# Editing a minibinder against a bacterial toxin 35 domain

The binder covers a mixed surface on a bacterial toxin 35 domain-containing protein from Bacillota. Strands offer nonpolar side chains alongside arginines, a helix presents asparagine, lysine and histidine, and loops supply further polar groups.

Target sequence: MYQQSVNDSDEDKPEDDSKETNKTLLLEQSQIYKELDNLSSNKIKHIIEGSKGSDHQWKKLVPNKNWNDIQRIIAEVMETGGDVPYKNTASKVKIINDELVQVVYAKMPNGRIRIGDAWVK

Starting design, a 66-residue minibinder: QLTLRSVQNLVEFDSGADVSPEERREYAKLAERLYEELKDAGLTEDEVADIVEAAVDRLMGELDAQ

In silico complex, binder last:
């Protein structure tokens, strides 16, 4: 018999028909935070500020550009965003508070997901 | 099989999407150096990617300091 429930915390038991999908999403989210923790300070600065001629516009969603808050948004986009090709790699996109966020990533041969860049459009 | 194009693609990914023309030129030089240093070293794709990531990170810090 099939039952559905929403898993709304990391410690809550999953109880719905999409349990395998929900576990996959949770594992993916944990992997994403691990990869975000692996980013260098130089990469973090680039994600937050962008480059000359390309403002990443994070203040539209995070007025103080706090990395912890940007990090949470990146993880949410990676977990639940839509797939959009980006150049010769991949991205996830999602609308958050009326702003479009894009996160560029690559899946390495060893299965590791690397975050390449992220911005508000 | 390691190619210059594949090293260029890794450097572009690690350096970020929208670098200035001057930064792009510096990253292009890095990609050529890395290809020449790594092409005959017998490295796996993952080993190459890790080496490229570290090199790009170092250059990114140097360019930001300018």

At the outset, the binder's first helix lays F13 against the target strands, and the following loop reaches target W119 and S54. Its third helix runs from target P109, past R112 and R114, to N42. All structures and binding effects here come from computation, not experiment. Each round edits the best design so far, called the parent, and edits always refer to binder residues.

Round 1. E45I replaces a third-helix glutamate that rests against target loop residue P109. One would expect this variant to bind more tightly than the parent. The isoleucine keeps that contact, and binder D46 gains a hydrogen bond to target N110, though binder A17 leaves target Y86. A proline ring probably suits a hydrocarbon neighbour better than a charged one. E45I is carried forward.

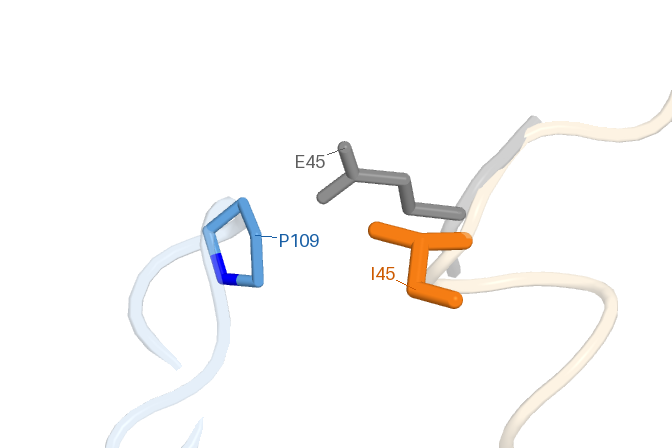
E45I beside target P109, with the old side chain in gray, the new one in orange and target residues in blue. In every panel, a dashed line is a polar contact in that particular model; a bond that most other predictions lack is treated as absent in the text.

Round 2. M60R changes a third-helix methionine that lies against target N42 and H46. Applied to this binder, the edit is predicted to be detrimental. Arginine reaches the same residues but brings its positive charge close to target K43, and binder D57 loses a hydrogen bond to target N42. Repulsion is a likely cause, and the parent stays.

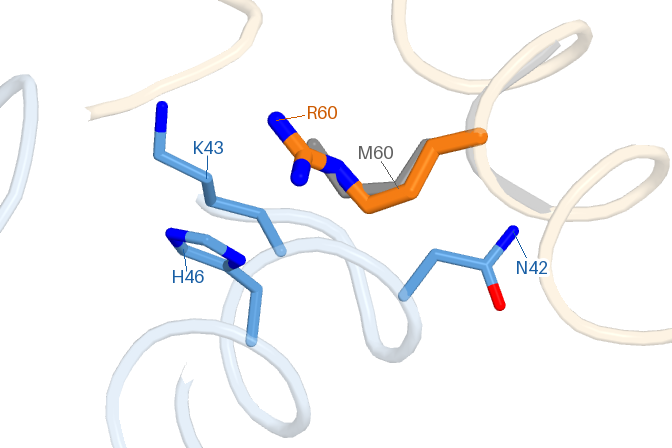
M60R with target N42, K43 and H46.

Round 3. L10E alters a first-helix leucine that only grazes target R114. All told, the variant is expected to bind more weakly. The glutamate forms a salt bridge with R114, but binder D46 loses contacts with the target's P109–N110 loop and binder M60 leaves target H46. The new ion pair apparently does not repay these losses, and the edit is dropped.

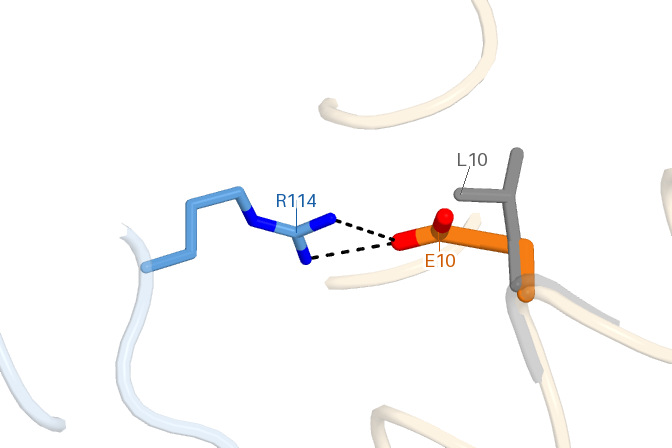
L10E with target R114.

Round 4. D57E lengthens a third-helix aspartate that hydrogen-bonds to target S40 and N42. According to the structural model, this greatly decreases binding. Glutamate still bonds to N42 but merely touches S40, while binder D46 loses its bond to the backbone of target N110. Since the charge is unchanged, the site seems to depend on the exact reach of the side chain. The parent keeps D57.

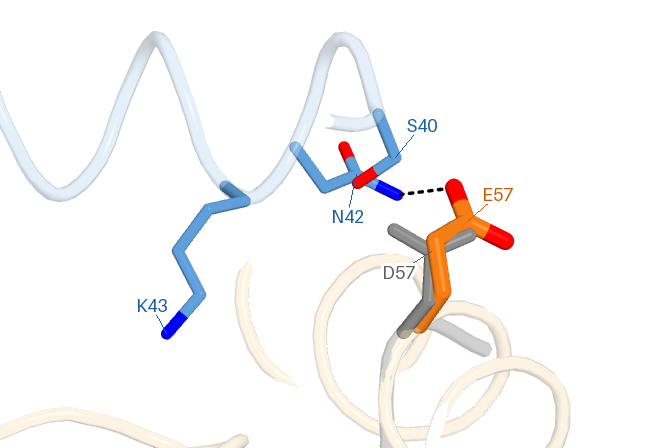
D57E with target S40, N42 and K43.

Round 5. V19L enlarges a loop valine that brushes target S51, and D57I replaces the aspartate bonded to target S40 and N42. In a word, the predicted result is worse, and by a wide margin. The model cannot place this binder on the target with confidence, so there are no contacts to interpret. Isoleucine cannot make the side-chain hydrogen bonds of aspartate, but either edit could be responsible. Neither is kept.

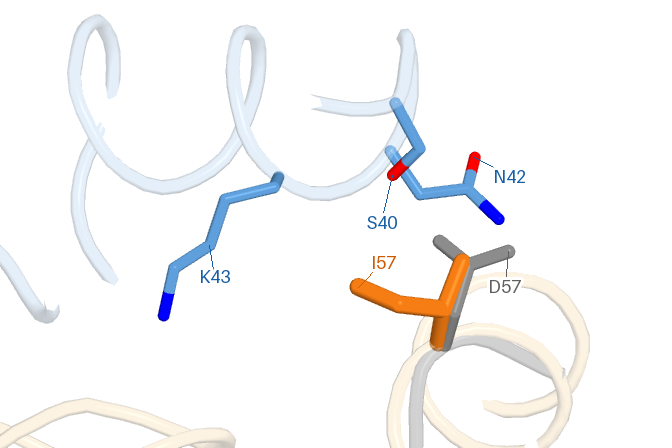
D57I with target S40, N42 and K43.

Round 6. S15N changes a first-helix serine in faint contact with target K43 and H46. One would expect the variant to bind more weakly than the parent. Asparagine is just as marginal a partner for them, and binder D46 slips off target P109. The contacts offer no clear explanation, and serine stays.

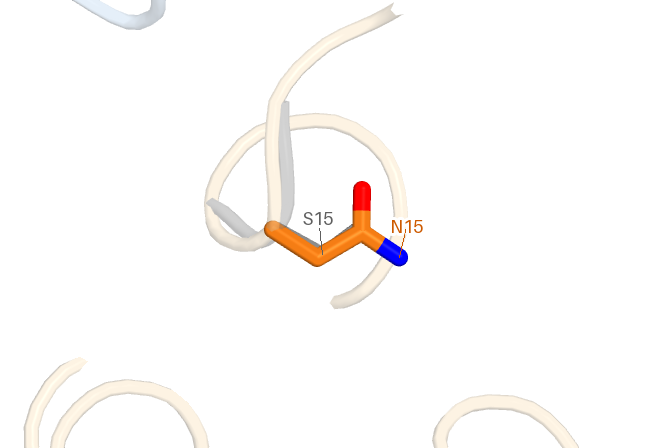
S15N, with no target residue near enough to be drawn.

Round 7. D57H puts a histidine in place of the aspartate that bonds to target S40 and N42. The edit is predicted to be detrimental to binding. Histidine bonds to S40 and leans on target K43, but of the bonds to N42 only the backbone one survives, and binder D46 loses contacts with target P109 and N110. Aspartate, which is retained, seems better shaped to serve S40 and N42 together.

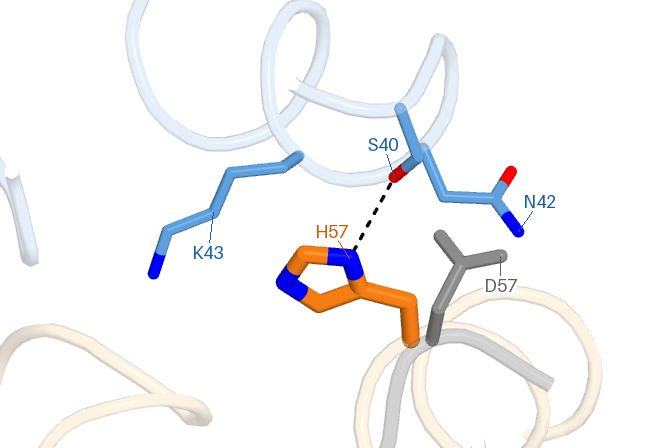
D57H with target S40, N42 and K43.

Round 8. G61F adds a ring at a third-helix glycine that skims target N42, while Q66Y changes the terminal residue, which has no lasting target contact. All told, the variant is expected to bind far more weakly. F61 settles against N42, Y66 finds no stable partner, and binder D46 loses a hydrogen bond to target N110. Crowding near N42 is possible, but the two effects cannot be separated. Both edits are discarded.

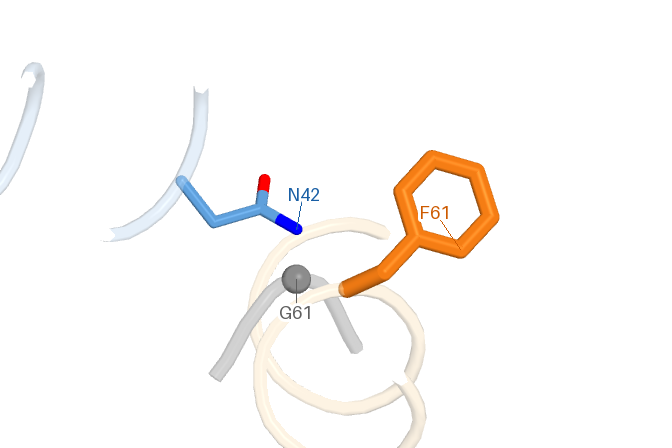
G61F with target N42.

Round 9. E53T shortens a third-helix glutamate that lies against target R114 and forms a salt bridge with it. According to the model, binding is essentially unaffected. Threonine hydrogen-bonds to R114, and binder D50 picks up a salt bridge to the same arginine, which plausibly compensates. With no clear gain, the parent keeps E53.

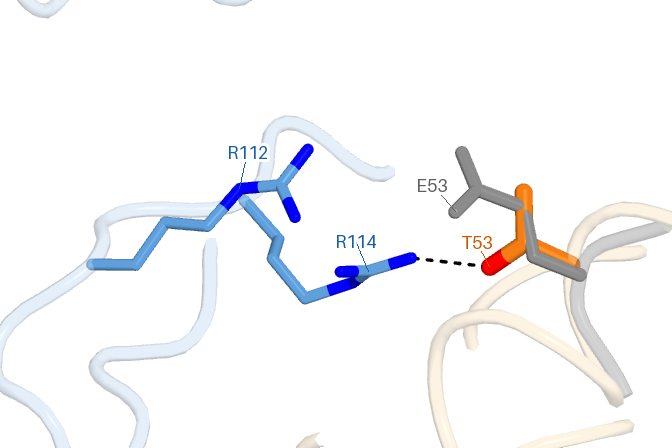
E53T with target R112 and R114.

Round 10. D46P replaces a third-helix aspartate that touches target P109 and N110 and hydrogen-bonds to both the side chain and backbone of N110. The prediction, in short, is much worse binding. Proline holds no consistent contact with the target. It has no polar side chain to replace those bonds and may also distort the helix. D46 stays.

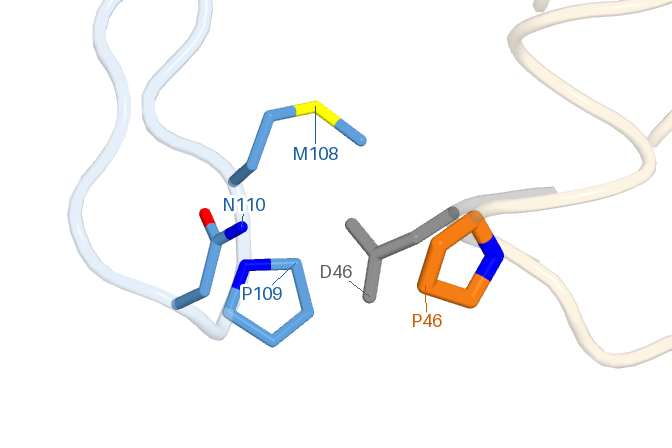
D46P with target M108, P109 and N110.

Round 11. S15T adds a methyl group to the serine at the fringe of target K43 and H46. One would expect weaker binding than the parent's. A backbone hydrogen bond to H46 appears, but binder M60 leaves H46 and binder D46 loses its bond to the backbone of target N110. With asparagine also unfavorable, this position may have little room for anything larger than serine. The edit is set aside.

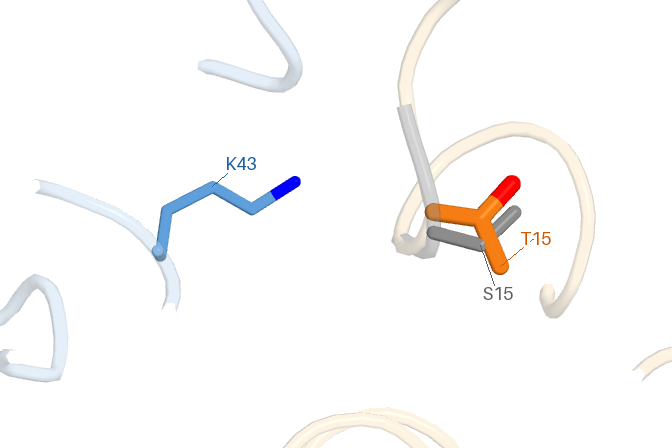
S15T with target K43.

Round 12. S20Y changes a loop serine that grazes target S51 and K52, and M60K replaces the methionine lying on target N42 and H46. Together they are predicted to be strongly detrimental. Y20 rests against K52, while K60 keeps N42 but loses H46. A positive charge near target K43 may again be unwelcome, although the tyrosine could also contribute. The parent is unchanged.

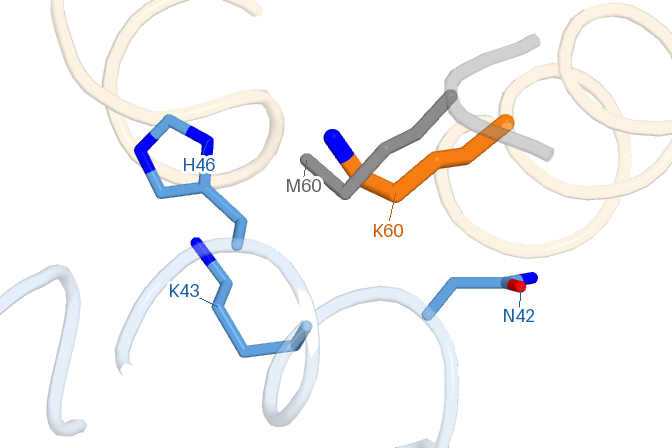
M60K with target N42, K43 and H46.

Round 13. A17Y enlarges a loop alanine that touches target W119 and makes a backbone hydrogen bond to target D117. All told, the variant is expected to bind more strongly. Tyrosine gives up those contacts, spreads across target Y86, K87, N88, T89 and V104, and hydrogen-bonds to N88. A broad ring with a polar tip probably suits this partly polar patch, most of which alanine cannot reach. A17Y joins E45I in the parent.

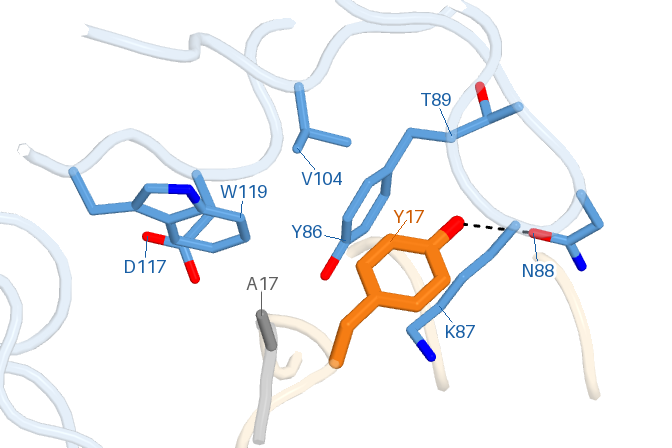
A17Y with target Y86, K87, N88, T89, V104, D117 and W119.

Round 14. Y17A removes the tyrosine lying along target Y86–T89 and V104, and D46V replaces the aspartate bonded to target N110. According to the model, binding decreases sharply. A17 returns to target W119 and D117 and touches Y86, while V46 meets N110 without a hydrogen bond. Round 13 suggests that losing the tyrosine explains some of the drop, and the missing bond may add to it. Neither edit is adopted.

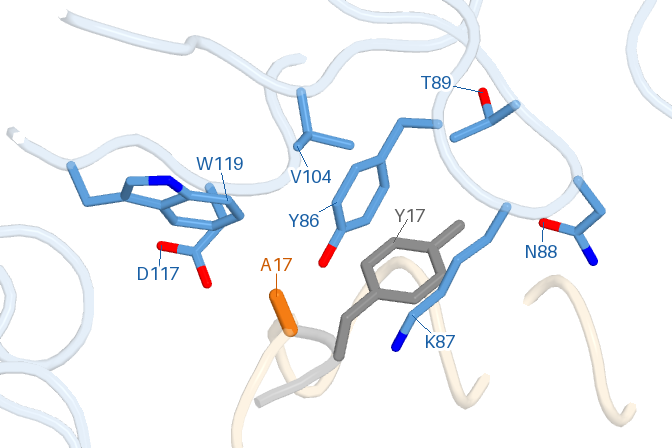
Y17A with target Y86, K87, N88, T89, V104, D117 and W119.

Round 15. A41K changes a loop alanine that has no regular contact with the target. In a word, the predicted effect is neutral. Lysine also stays clear of the target, which probably explains the indifference. The parent keeps A41.

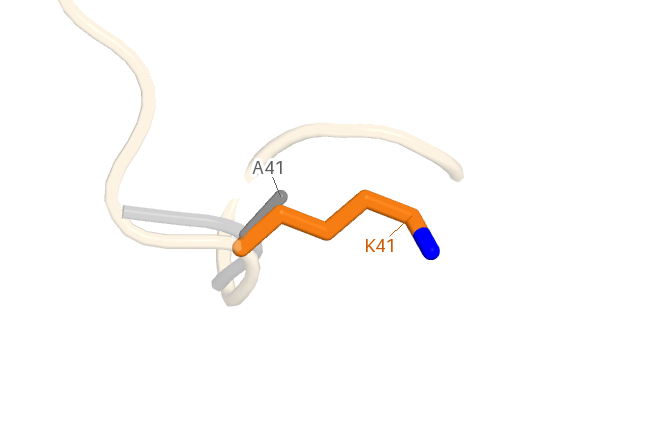
A41K, with no target residue within drawing range.

Round 16. G16Y replaces a loop glycine lightly touching target K43, H46, G116, D117 and W119, while D50N neutralizes a third-helix aspartate paired with target R112. One would expect this variant to bind far more weakly. Y16 lies on H46, and N50 makes a hydrogen bond in place of the salt bridge. Binder Y17 loses target T89 and V104, and binder N9 no longer rests on target N88. A displaced loop, the lost charge or both could be the cause. Both edits are dropped.

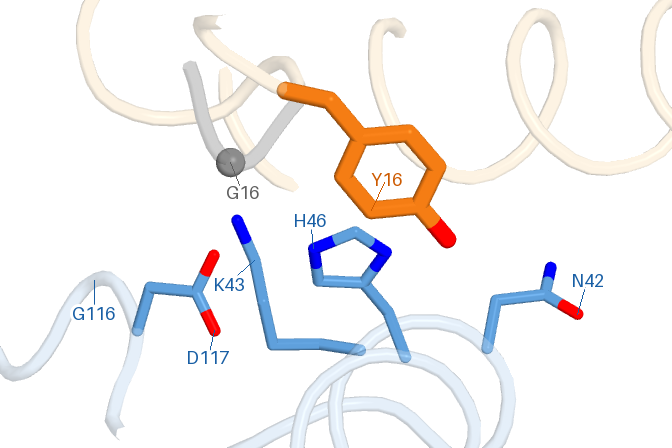
G16Y with target N42, K43, H46, G116 and D117.

Round 17. D14E lengthens a first-helix aspartate that forms a salt bridge with target R114 and a backbone hydrogen bond with target K43. E23Y changes a second-helix glutamate that brushes target S51 and K52. The pair is predicted to be beneficial. E14 keeps the backbone bond and switches its salt bridge to K43, while Y23 has no persistent target contact. Binder D50 now pairs with R114 as well, binder A49 rests against R114, and binder D57 sits closer against target S40. A better distribution of acidic partners may be the reason, but neither edit is tested alone. Both are carried forward.

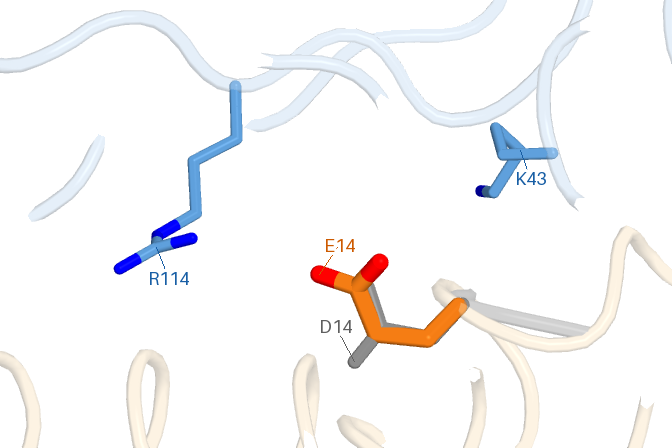
D14E with target K43 and R114.

Round 18. D50W replaces the aspartate that now pairs with target R112 and R114. All told, the variant is expected to bind much more weakly. Tryptophan scarcely reaches R112, binder E14 loses its salt bridge to target K43, and binder F13 leaves target V104. As round 16 also hints, the arginines seem to favor a compact negative group here. D50 stays.

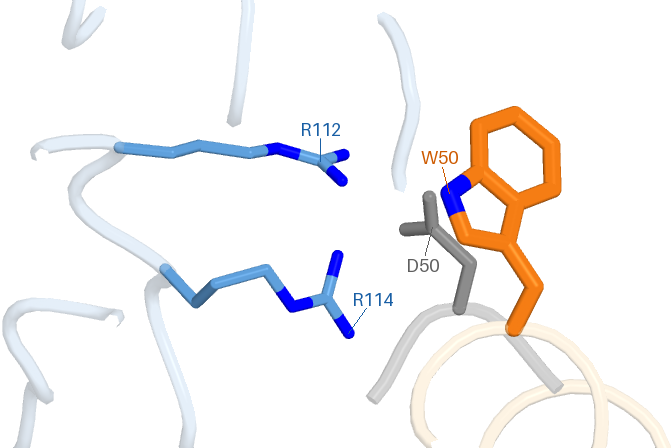
D50W with target R112 and R114.

The best design overall comes from round 17 and carries D14E, A17Y, E23Y and E45I. It is predicted to bind far better than the starting design, and its interface is modelled with confidence.

Final design: QLTLRSVQNLVEFESGYDVSPEYRREYAKLAERLYEELKDAGLTIDEVADIVEAAVDRLMGELDAQ

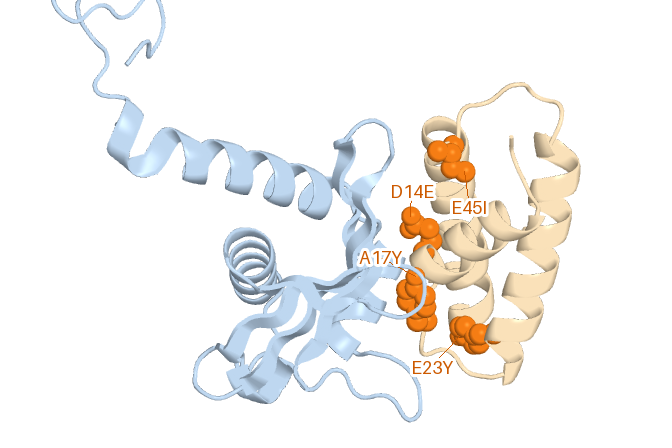
The whole final complex, with the target in pale blue, the binder in pale orange and side chains that differ from the start as orange spheres.

The predictions favor a binder with a tyrosine at position 17, covering the target's Y86–T89 loop, and a nonpolar isoleucine at 45, against target P109. Binder F13 lies across the target strands, N9 and E12 bond to target N88, and D18 bonds to target H46, S54 and H56, though these positions are never varied.

The rest of the interface favors acidic residues of the proper reach: aspartate at 46 for target N110, at 50 for target R112 and R114, and at 57 for target S40 and N42. Glutamate at 14 serves target K43, though its benefit is seen only together with E23Y. Position 53 accepts either glutamate or threonine beside R114, and position 60 does best with uncharged methionine.

The predictions argue against positive charge at 60, larger side chains at 15, glutamate at 10 and replacement of the three aspartates. Aromatic residues at 16, 20 and 61 are suspect, but appear only in paired edits. A new salt bridge or hydrogen bond is not enough on this surface when established contacts are lost along with it.